# Mutating a minibinder against an HD-GYP domain protein

The starting design is a 74-residue helical minibinder that lies against an HD-GYP domain-containing protein from a Chloroflexota bacterium.

Target: MRDKETEGHTQRVTEMTVRVAAAMGIHDAEMAQVRRGALLHDIGKMGVPDSILLKREPLTEDEWIIMRRHPDFAYELLAPIAHLRPALDIPYCHHENWDGSGYPRGLKGEQIPLAARIFAVVDAWDALLSERPYRAAWSEENVREYLRAQSGQRFDPNVVEVFLRMA

Starting binder: MNKKMIRMLKIVYKILFEDVDDDDDDDEINKLKDEFFKYAKRLLKFYFKYNPDDDDDDAEIEKEVRKEVRKLLR

The two are predicted to dock like this:
Amino acid sequence: MRDKETEGHTQRVTEMTVRVAAAMGIHDAEMAQVRRGALLHDIGKMGVPDSILLKREPLTEDEWIIMRRHPDFAYELLAPIAHLRPALDIPYCHHENWDGSGYPRGLKGEQIPLAARIFAVVDAWDALLSERPYRAAWSEENVREYLRAQSGQRFDPNVVEVFLRMA
Amino acid sequence: MNKKMIRMLKIVYKILFEDVDDDDDDDEINKLKDEFFKYAKRLLKFYFKYNPDDDDDDAEIEKEVRKEVRKLLR
Repeated sequence: MRDKETEGHTQRVTEMTVRVAAAMGIHDAEMAQVRRGALLHDIGKMGVPDSILLKREPLTEDEWIIMRRHPDFAYELLAPIAHLRPALDIPYCHHENWDGSGYPRGLKGEQIPLAARIFAVVDAWDALLSERPYRAAWSEENVREYLRAQSGQRFDPNVVEVFLRMA
Repeated sequence: MNKKMIRMLKIVYKILFEDVDDDDDDDEINKLKDEFFKYAKRLLKFYFKYNPDDDDDDAEIEKEVRKEVRKLLR
């Protein structure tokens, strides 16, 4: 299921995202926004029908079009709310890829907010180490190898370097 | 029971009220309660907009969300 065990995953990823952000110079009020954004990262899935979100088979292309909307949905929900708007970096941008191949906007390199670049690495780490109904957990060494292989493509190389020293 | 919506309500509640202490005045607390209530209404409208196939349970979902909002705001 594409929306499984989200509370435990969210808590672990939020805590690690904050640790990496601190190591990369984020402090104080900015850190509060990073933490909030990590907690809210999947709020846009409220706009994805359960028939898609909970599907046990690969999604069709039309279903992926809808699923890829969840960062835009997060923006729609949170942007009008003054207390929550500053926390949008992760919910809106956490599927952007360092090389510009991501969504929803195709941001590239440092156009992607640092908090979202950090979250992307931490999220992949936790997801691959976690057992899924459909897939066995990866070994830690295989996840490290994956992060290195995707450095400069999916992930910011500097974030990968910092994360792997801390993990 | 909509676990996804309830979880998001709880997260936003914690965010809005995380810095409230015993010394804050009632007007500031009531403003935060109003903001949370507006968020909950917005979340419901959003859910119904993008999940039209579930509209046979709309009244029950709204009732559950309203109940949780009241519980959190006490």

The binder's first helix covers target Leu39, Leu40, Ile43 and Met46, while its second reaches target Gly47, Phe73, Glu76, Leu77 and the loop around Ile81. Nothing here has been made or tested: structures and binding effects alike are predictions. Each mutant is compared with the parent sequence, the best design so far.

## I15V

Q: Binder Ile15 rests against target Arg36 and Leu40. Is I15V predicted to be beneficial, detrimental or neutral?

A: Detrimental. Valine keeps both partners and adds target Leu84, but binder Leu43 and Asn51 lose contacts, so the cost may lie elsewhere.

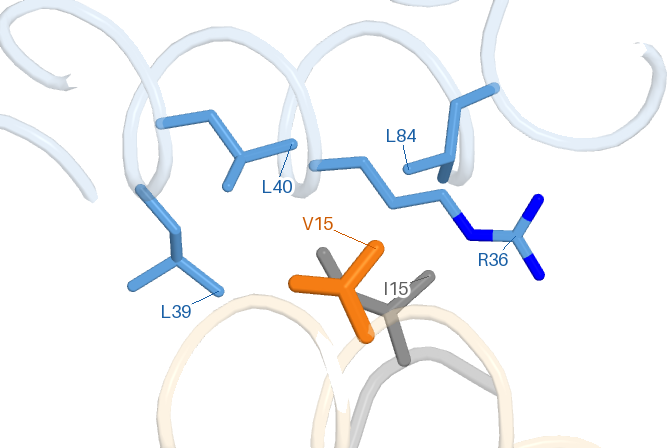
I15V, with the old side chain gray, the new one orange, and target Arg36, Leu39, Leu40 and Leu84 blue. These views use one predicted model apiece and draw its polar contacts as dashes; a bond that most other predictions lack is treated as absent in the text.

## Y50W

Q: Binder Tyr50 touches target Gly47 and Phe73 and hydrogen-bonds to Glu76. Plainly, does Y50W help or harm predicted binding?

A: It harms it. Tryptophan keeps Gly47 and Phe73 but loses Glu76, probably for want of tyrosine's hydroxyl.

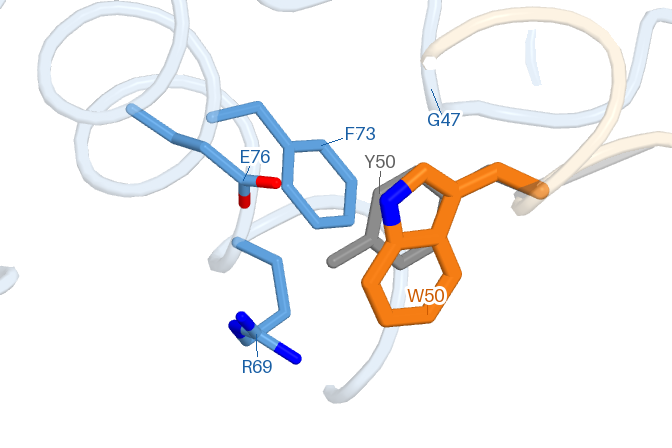
Y50W near target Gly47, Phe73 and Glu76.

## L16V/E18I/Y50W

Q: Binder Leu16 touches target His83, Glu18 pairs with target Arg36, and Tyr50 bonds to target Glu76. Does L16V/E18I/Y50W favor or disfavor computed binding?

A: It strongly disfavors it. All three interactions vanish. Y50W alone costs less, so the shortened side chain at 16, the lost salt bridge, or both probably add to the damage.

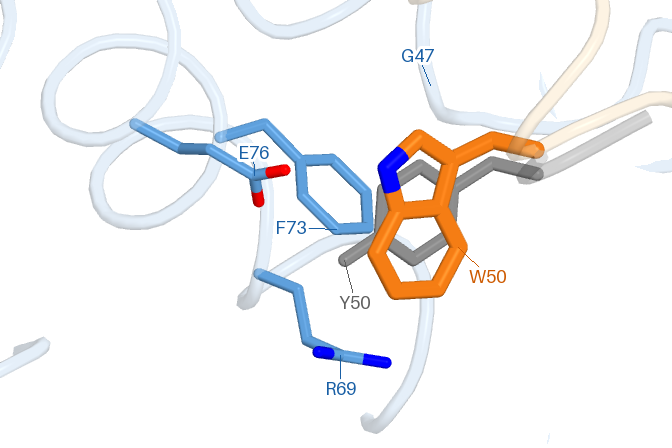
Y50W beside target Gly47, Arg69, Phe73 and Glu76.

## E35G

Q: Binder Glu35 only grazes target Ile81. Would E35G tighten or loosen the predicted grip?

A: Neither, likely. Glycine makes no steady contact, but there is little to lose.

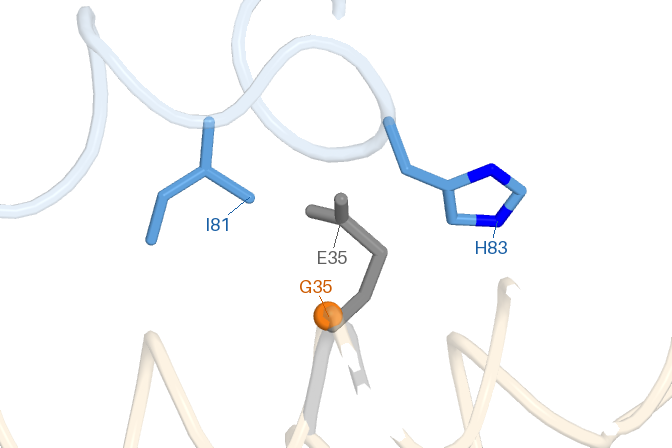
E35G near target Ile81 and His83.

## I11S/L16Y/L32M

Q: Binder Ile11 covers target Leu39 and Leu40, Leu16 meets target His83, and Leu32 has no steady partner. What does I11S/L16Y/L32M do to predicted affinity?

A: It lowers it. Tyrosine retains His83 and methionine finds no partner, while small, polar serine hardly reaches the leucines. Lost hydrophobic packing is a plausible cause, though untested alone.

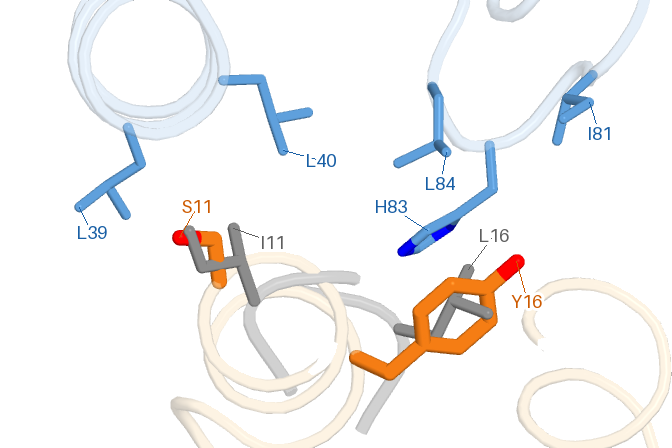
I11S and L16Y with target Leu39, Leu40 and His83.

## L16P

Q: Binder Leu16, late in the first helix, leans on target His83. Hypothetically, would L16P leave the binder worse at holding the target, or better?

A: Far worse, by prediction. No reliable bound arrangement emerges. Proline lacks a backbone amide hydrogen and probably distorts the helix.

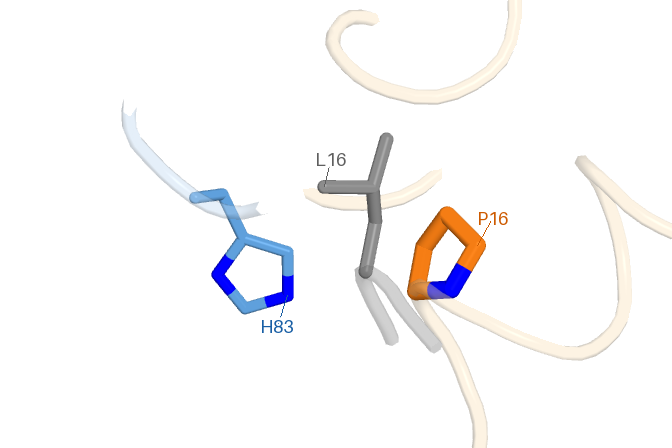
L16P near target His83.

## I15Q/F46G/K49R

Q: Binder Ile15 touches target Arg36 and Leu40, Phe46 spans target Met46, Gly47, Phe73, Glu76 and Leu77, and Lys49 pairs with Glu76. Is I15Q/F46G/K49R predicted to be beneficial, detrimental or neutral?

A: Severely detrimental. The binder cannot be placed with confidence. Removing the central aromatic ring is the obvious suspect, but polar glutamine or the arginine could share responsibility.

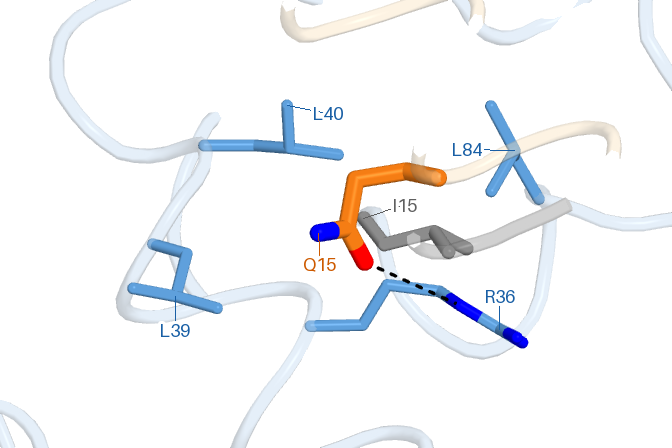
I15Q among target Arg36, Leu39, Leu40 and Leu84.

## F46Y

Q: Binder Phe46 nestles between target Met46, Phe73 and their neighbors. Does F46Y help or harm predicted binding?

A: It harms it. Tyrosine hydrogen-bonds to target Glu76 but leaves Met46, and binder Lys49 and Tyr50 both lose Glu76. The new bond seems to displace existing ones.

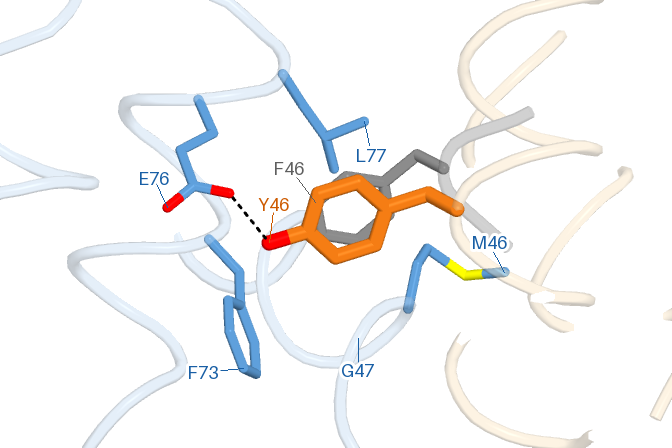
F46Y among target Met46, Phe73, Glu76 and Leu77.

## I15V/Y39F/N51H

Q: Binder Ile15 meets target Arg36 and Leu40, Tyr39 covers target Ile43 and Ile81, and Asn51 bonds to target Met46's backbone. Does I15V/Y39F/N51H favor or disfavor computed binding?

A: It favors it, and this mutant becomes the parent sequence. Valine touches Arg36 and target Leu84, phenylalanine keeps both isoleucines, and histidine lies against target Gly47. Shedding a hydroxyl between hydrophobic residues may help. Since I15V alone does worse, the gain probably involves the other mutations, though neither is isolated.

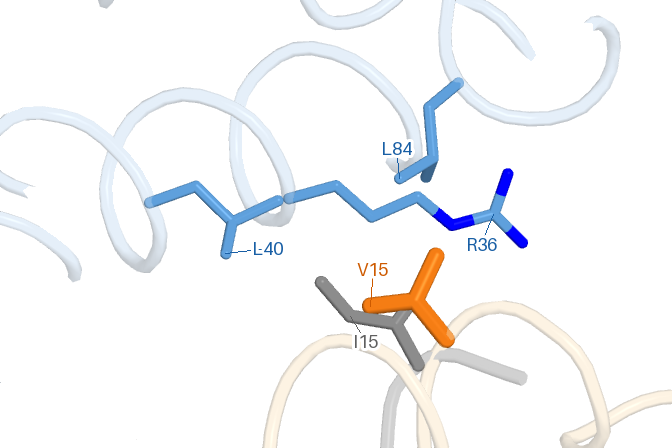
I15V beside target Arg36, Leu40 and Leu84.

## M8Y

Q: Binder Met8 sits on target Ile43. Would M8Y tighten or loosen the predicted grip?

A: Neither, likely. The ring also reaches target Leu40 and Met46, but binder Arg7 loses its salt bridge to target Asp42, perhaps canceling the benefit.

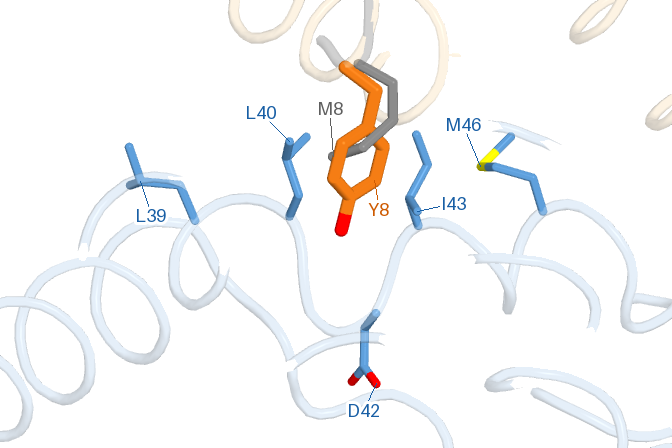
M8Y with target Leu40, Asp42, Ile43 and Met46.

## I11M

Q: Binder Ile11 now touches target Leu40. What does I11M do to predicted affinity?

A: Nothing meaningful. Methionine covers both Leu40 and target Leu39, while the salt bridge from binder Arg7 goes. Either hydrophobic side chain seems adequate.

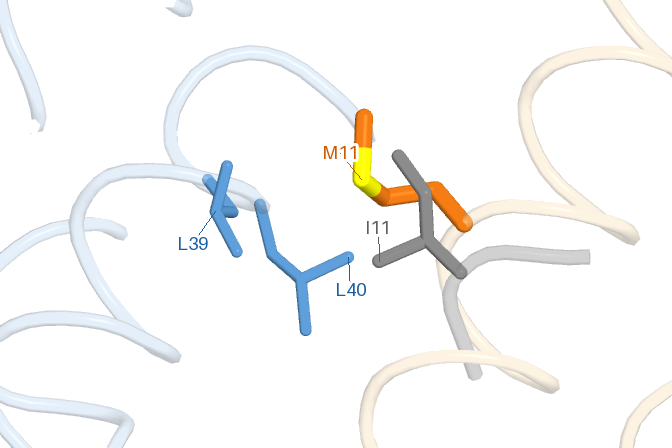
I11M against target Leu39 and Leu40.

## E35V

Q: Binder Glu35 brushes target Ile81 and His83. Would a version carrying E35V be expected to fare worse against the target, or better?

A: Neither, by prediction. Valine settles against His83, but this peripheral contact apparently adds little.

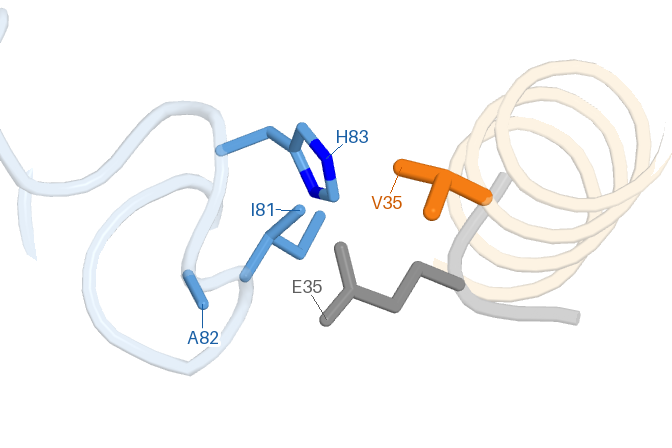
E35V near target Ile81, Ala82 and His83.

## K4F/L32M/Y50R

Q: Binder Lys4 touches target Met46, Leu32 has no steady partner, and Tyr50 lies on target Gly47 and Phe73. Is K4F/L32M/Y50R predicted to be beneficial, detrimental or neutral?

A: Neutral. Phenylalanine adds target Asp42 and Lys45, methionine finds target His83, and arginine forms a salt bridge with target Glu76. Lost contacts at binder Arg7 and Phe39 may offset these.

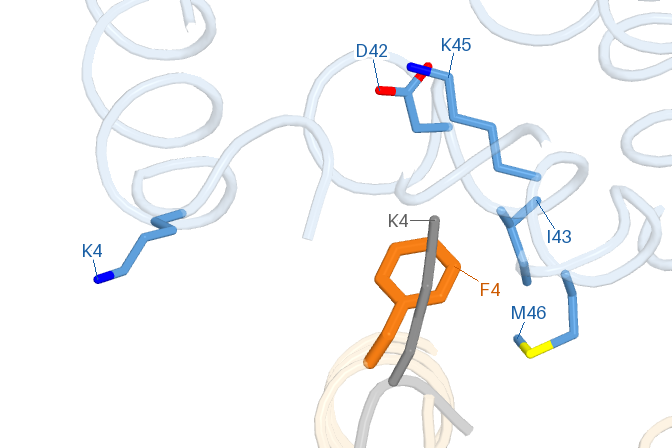
K4F beside target Asp42, Lys45 and Met46.

## E35N

Q: Binder Glu35 skims target Ile81 and His83. Does E35N help or harm predicted binding?

A: Neither, really. Asparagine hydrogen-bonds to His83 and target Ala82's backbone, but such edge bonds probably just replace bonds to water.

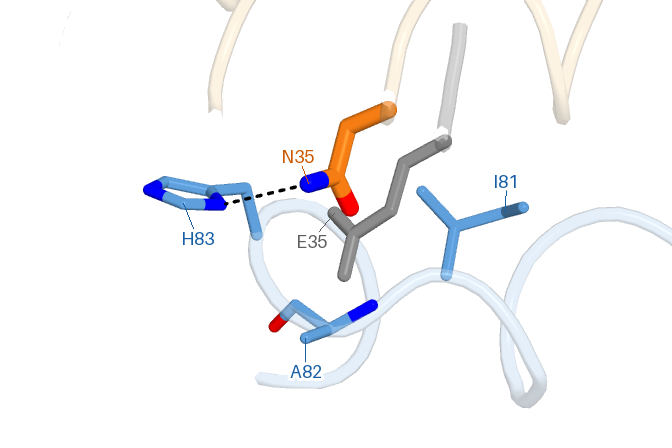
E35N with target Ile81, Ala82 and His83.

## R42L

Q: Binder Arg42 touches target Pro80 and bonds to target Leu77's backbone. Does R42L favor or disfavor computed binding?

A: It favors it, and joins the parent sequence. Leucine gives up the hydrogen bond but nestles among target Leu77, Pro80 and Ile81. This nonpolar patch likely prefers a compact hydrophobic side chain to a charge.

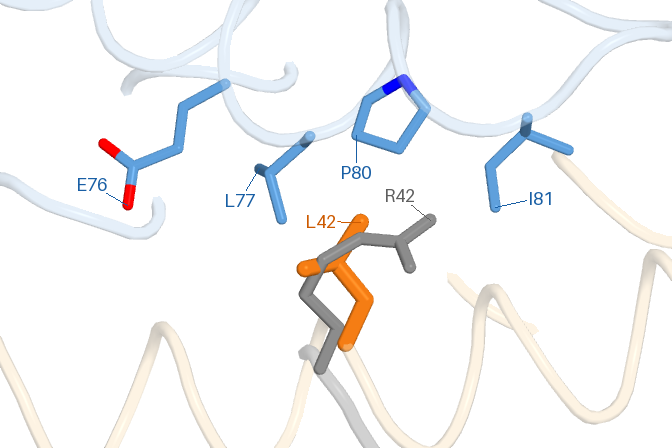
R42L among target Leu77, Pro80 and Ile81.

## K4R/L43A/K67R

Q: Binder Lys4 pairs with target Asp50, Lys4 and Leu43 touch target Met46, and third-helix Lys67 has no steady partner. Would K4R/L43A/K67R tighten or loosen the predicted grip?

A: Neither, likely. Arg4 keeps its partners and adds backbone bonds to target Lys45 and Val48, alanine loses Met46, and Arg67 stays uninvolved. Gain and loss may balance.

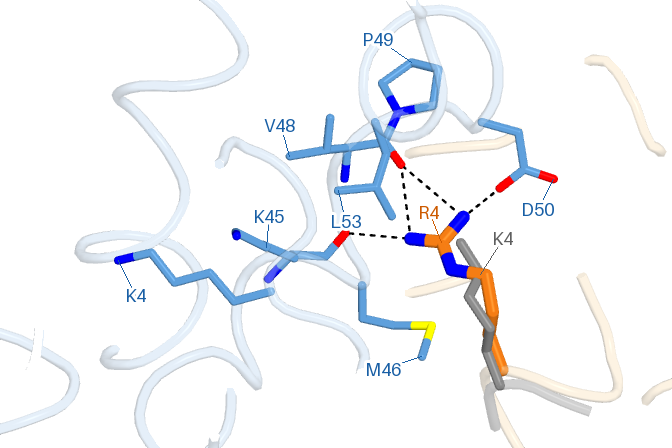
K4R near target Lys45, Met46, Val48 and Asp50.

## L42F

Q: Binder Leu42 contacts target Leu77, Pro80 and Ile81. What does L42F do to predicted affinity?

A: It lowers it. Phenylalanine retains only Pro80, suggesting that the broad ring fits poorly and that shape matters alongside hydrophobicity.

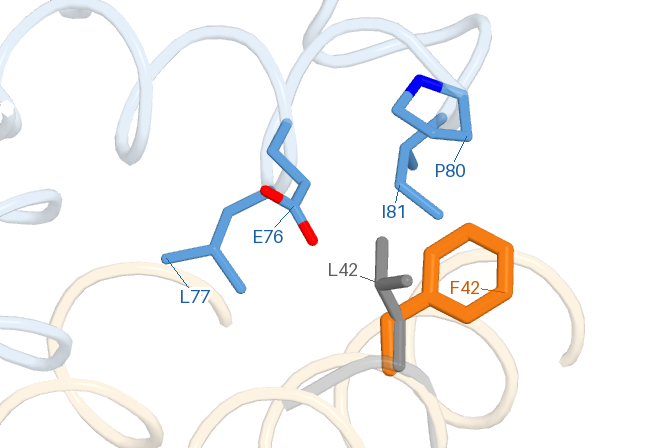
L42F beside target Leu77, Pro80 and Ile81.

## What this target wants

The best design carries I15V/Y39F/R42L/N51H and is predicted to bind far better than the start.

Final binder: MNKKMIRMLKIVYKVLFEDVDDDDDDDEINKLKDEFFKFAKLLLKFYFKYHPDDDDDDAEIEKEVRKEVRKLLR

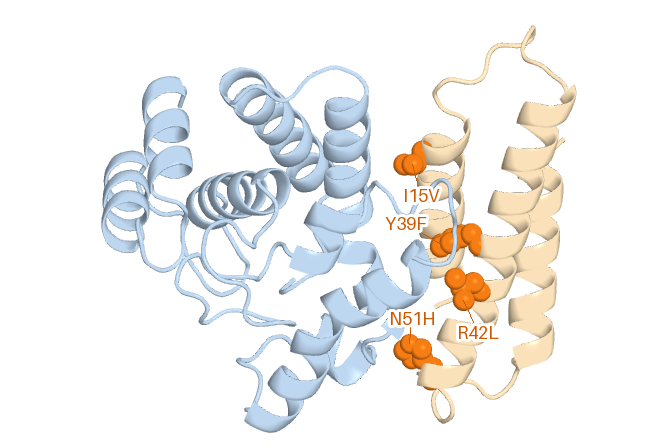
The final complex, with the target pale blue, the binder pale orange and the changed side chains as orange spheres.

The predictions favor a hydrophobic core on the binder's second helix: Phe46 against target Met46, Phe73 and Leu77, and Leu42 among target Leu77, Pro80 and Ile81. Binder Phe39, over target Ile43 and Ile81, and His51, beside target Met46's backbone, are favored as a set with Val15. On the first helix, nonpolar residues at 8, 11, 15 and 16 suit the surface running from target Leu40 and Ile43 to Leu84.

Around that core, the favored design pairs binder Lys4 with target Asp50, Glu18 and Asp19 with target Arg36, and Lys49 and Tyr50 with target Glu76. Binder position 35 tolerates very different side chains without predicted gain.

In the binder, the predictions argue against proline at 16, tyrosine at 46, tryptophan at 50 and phenylalanine at 42. Less certainly, because they appear only in combinations, they also discourage polar residues at 11 or 15, glycine at 46 and losing the charge at 18.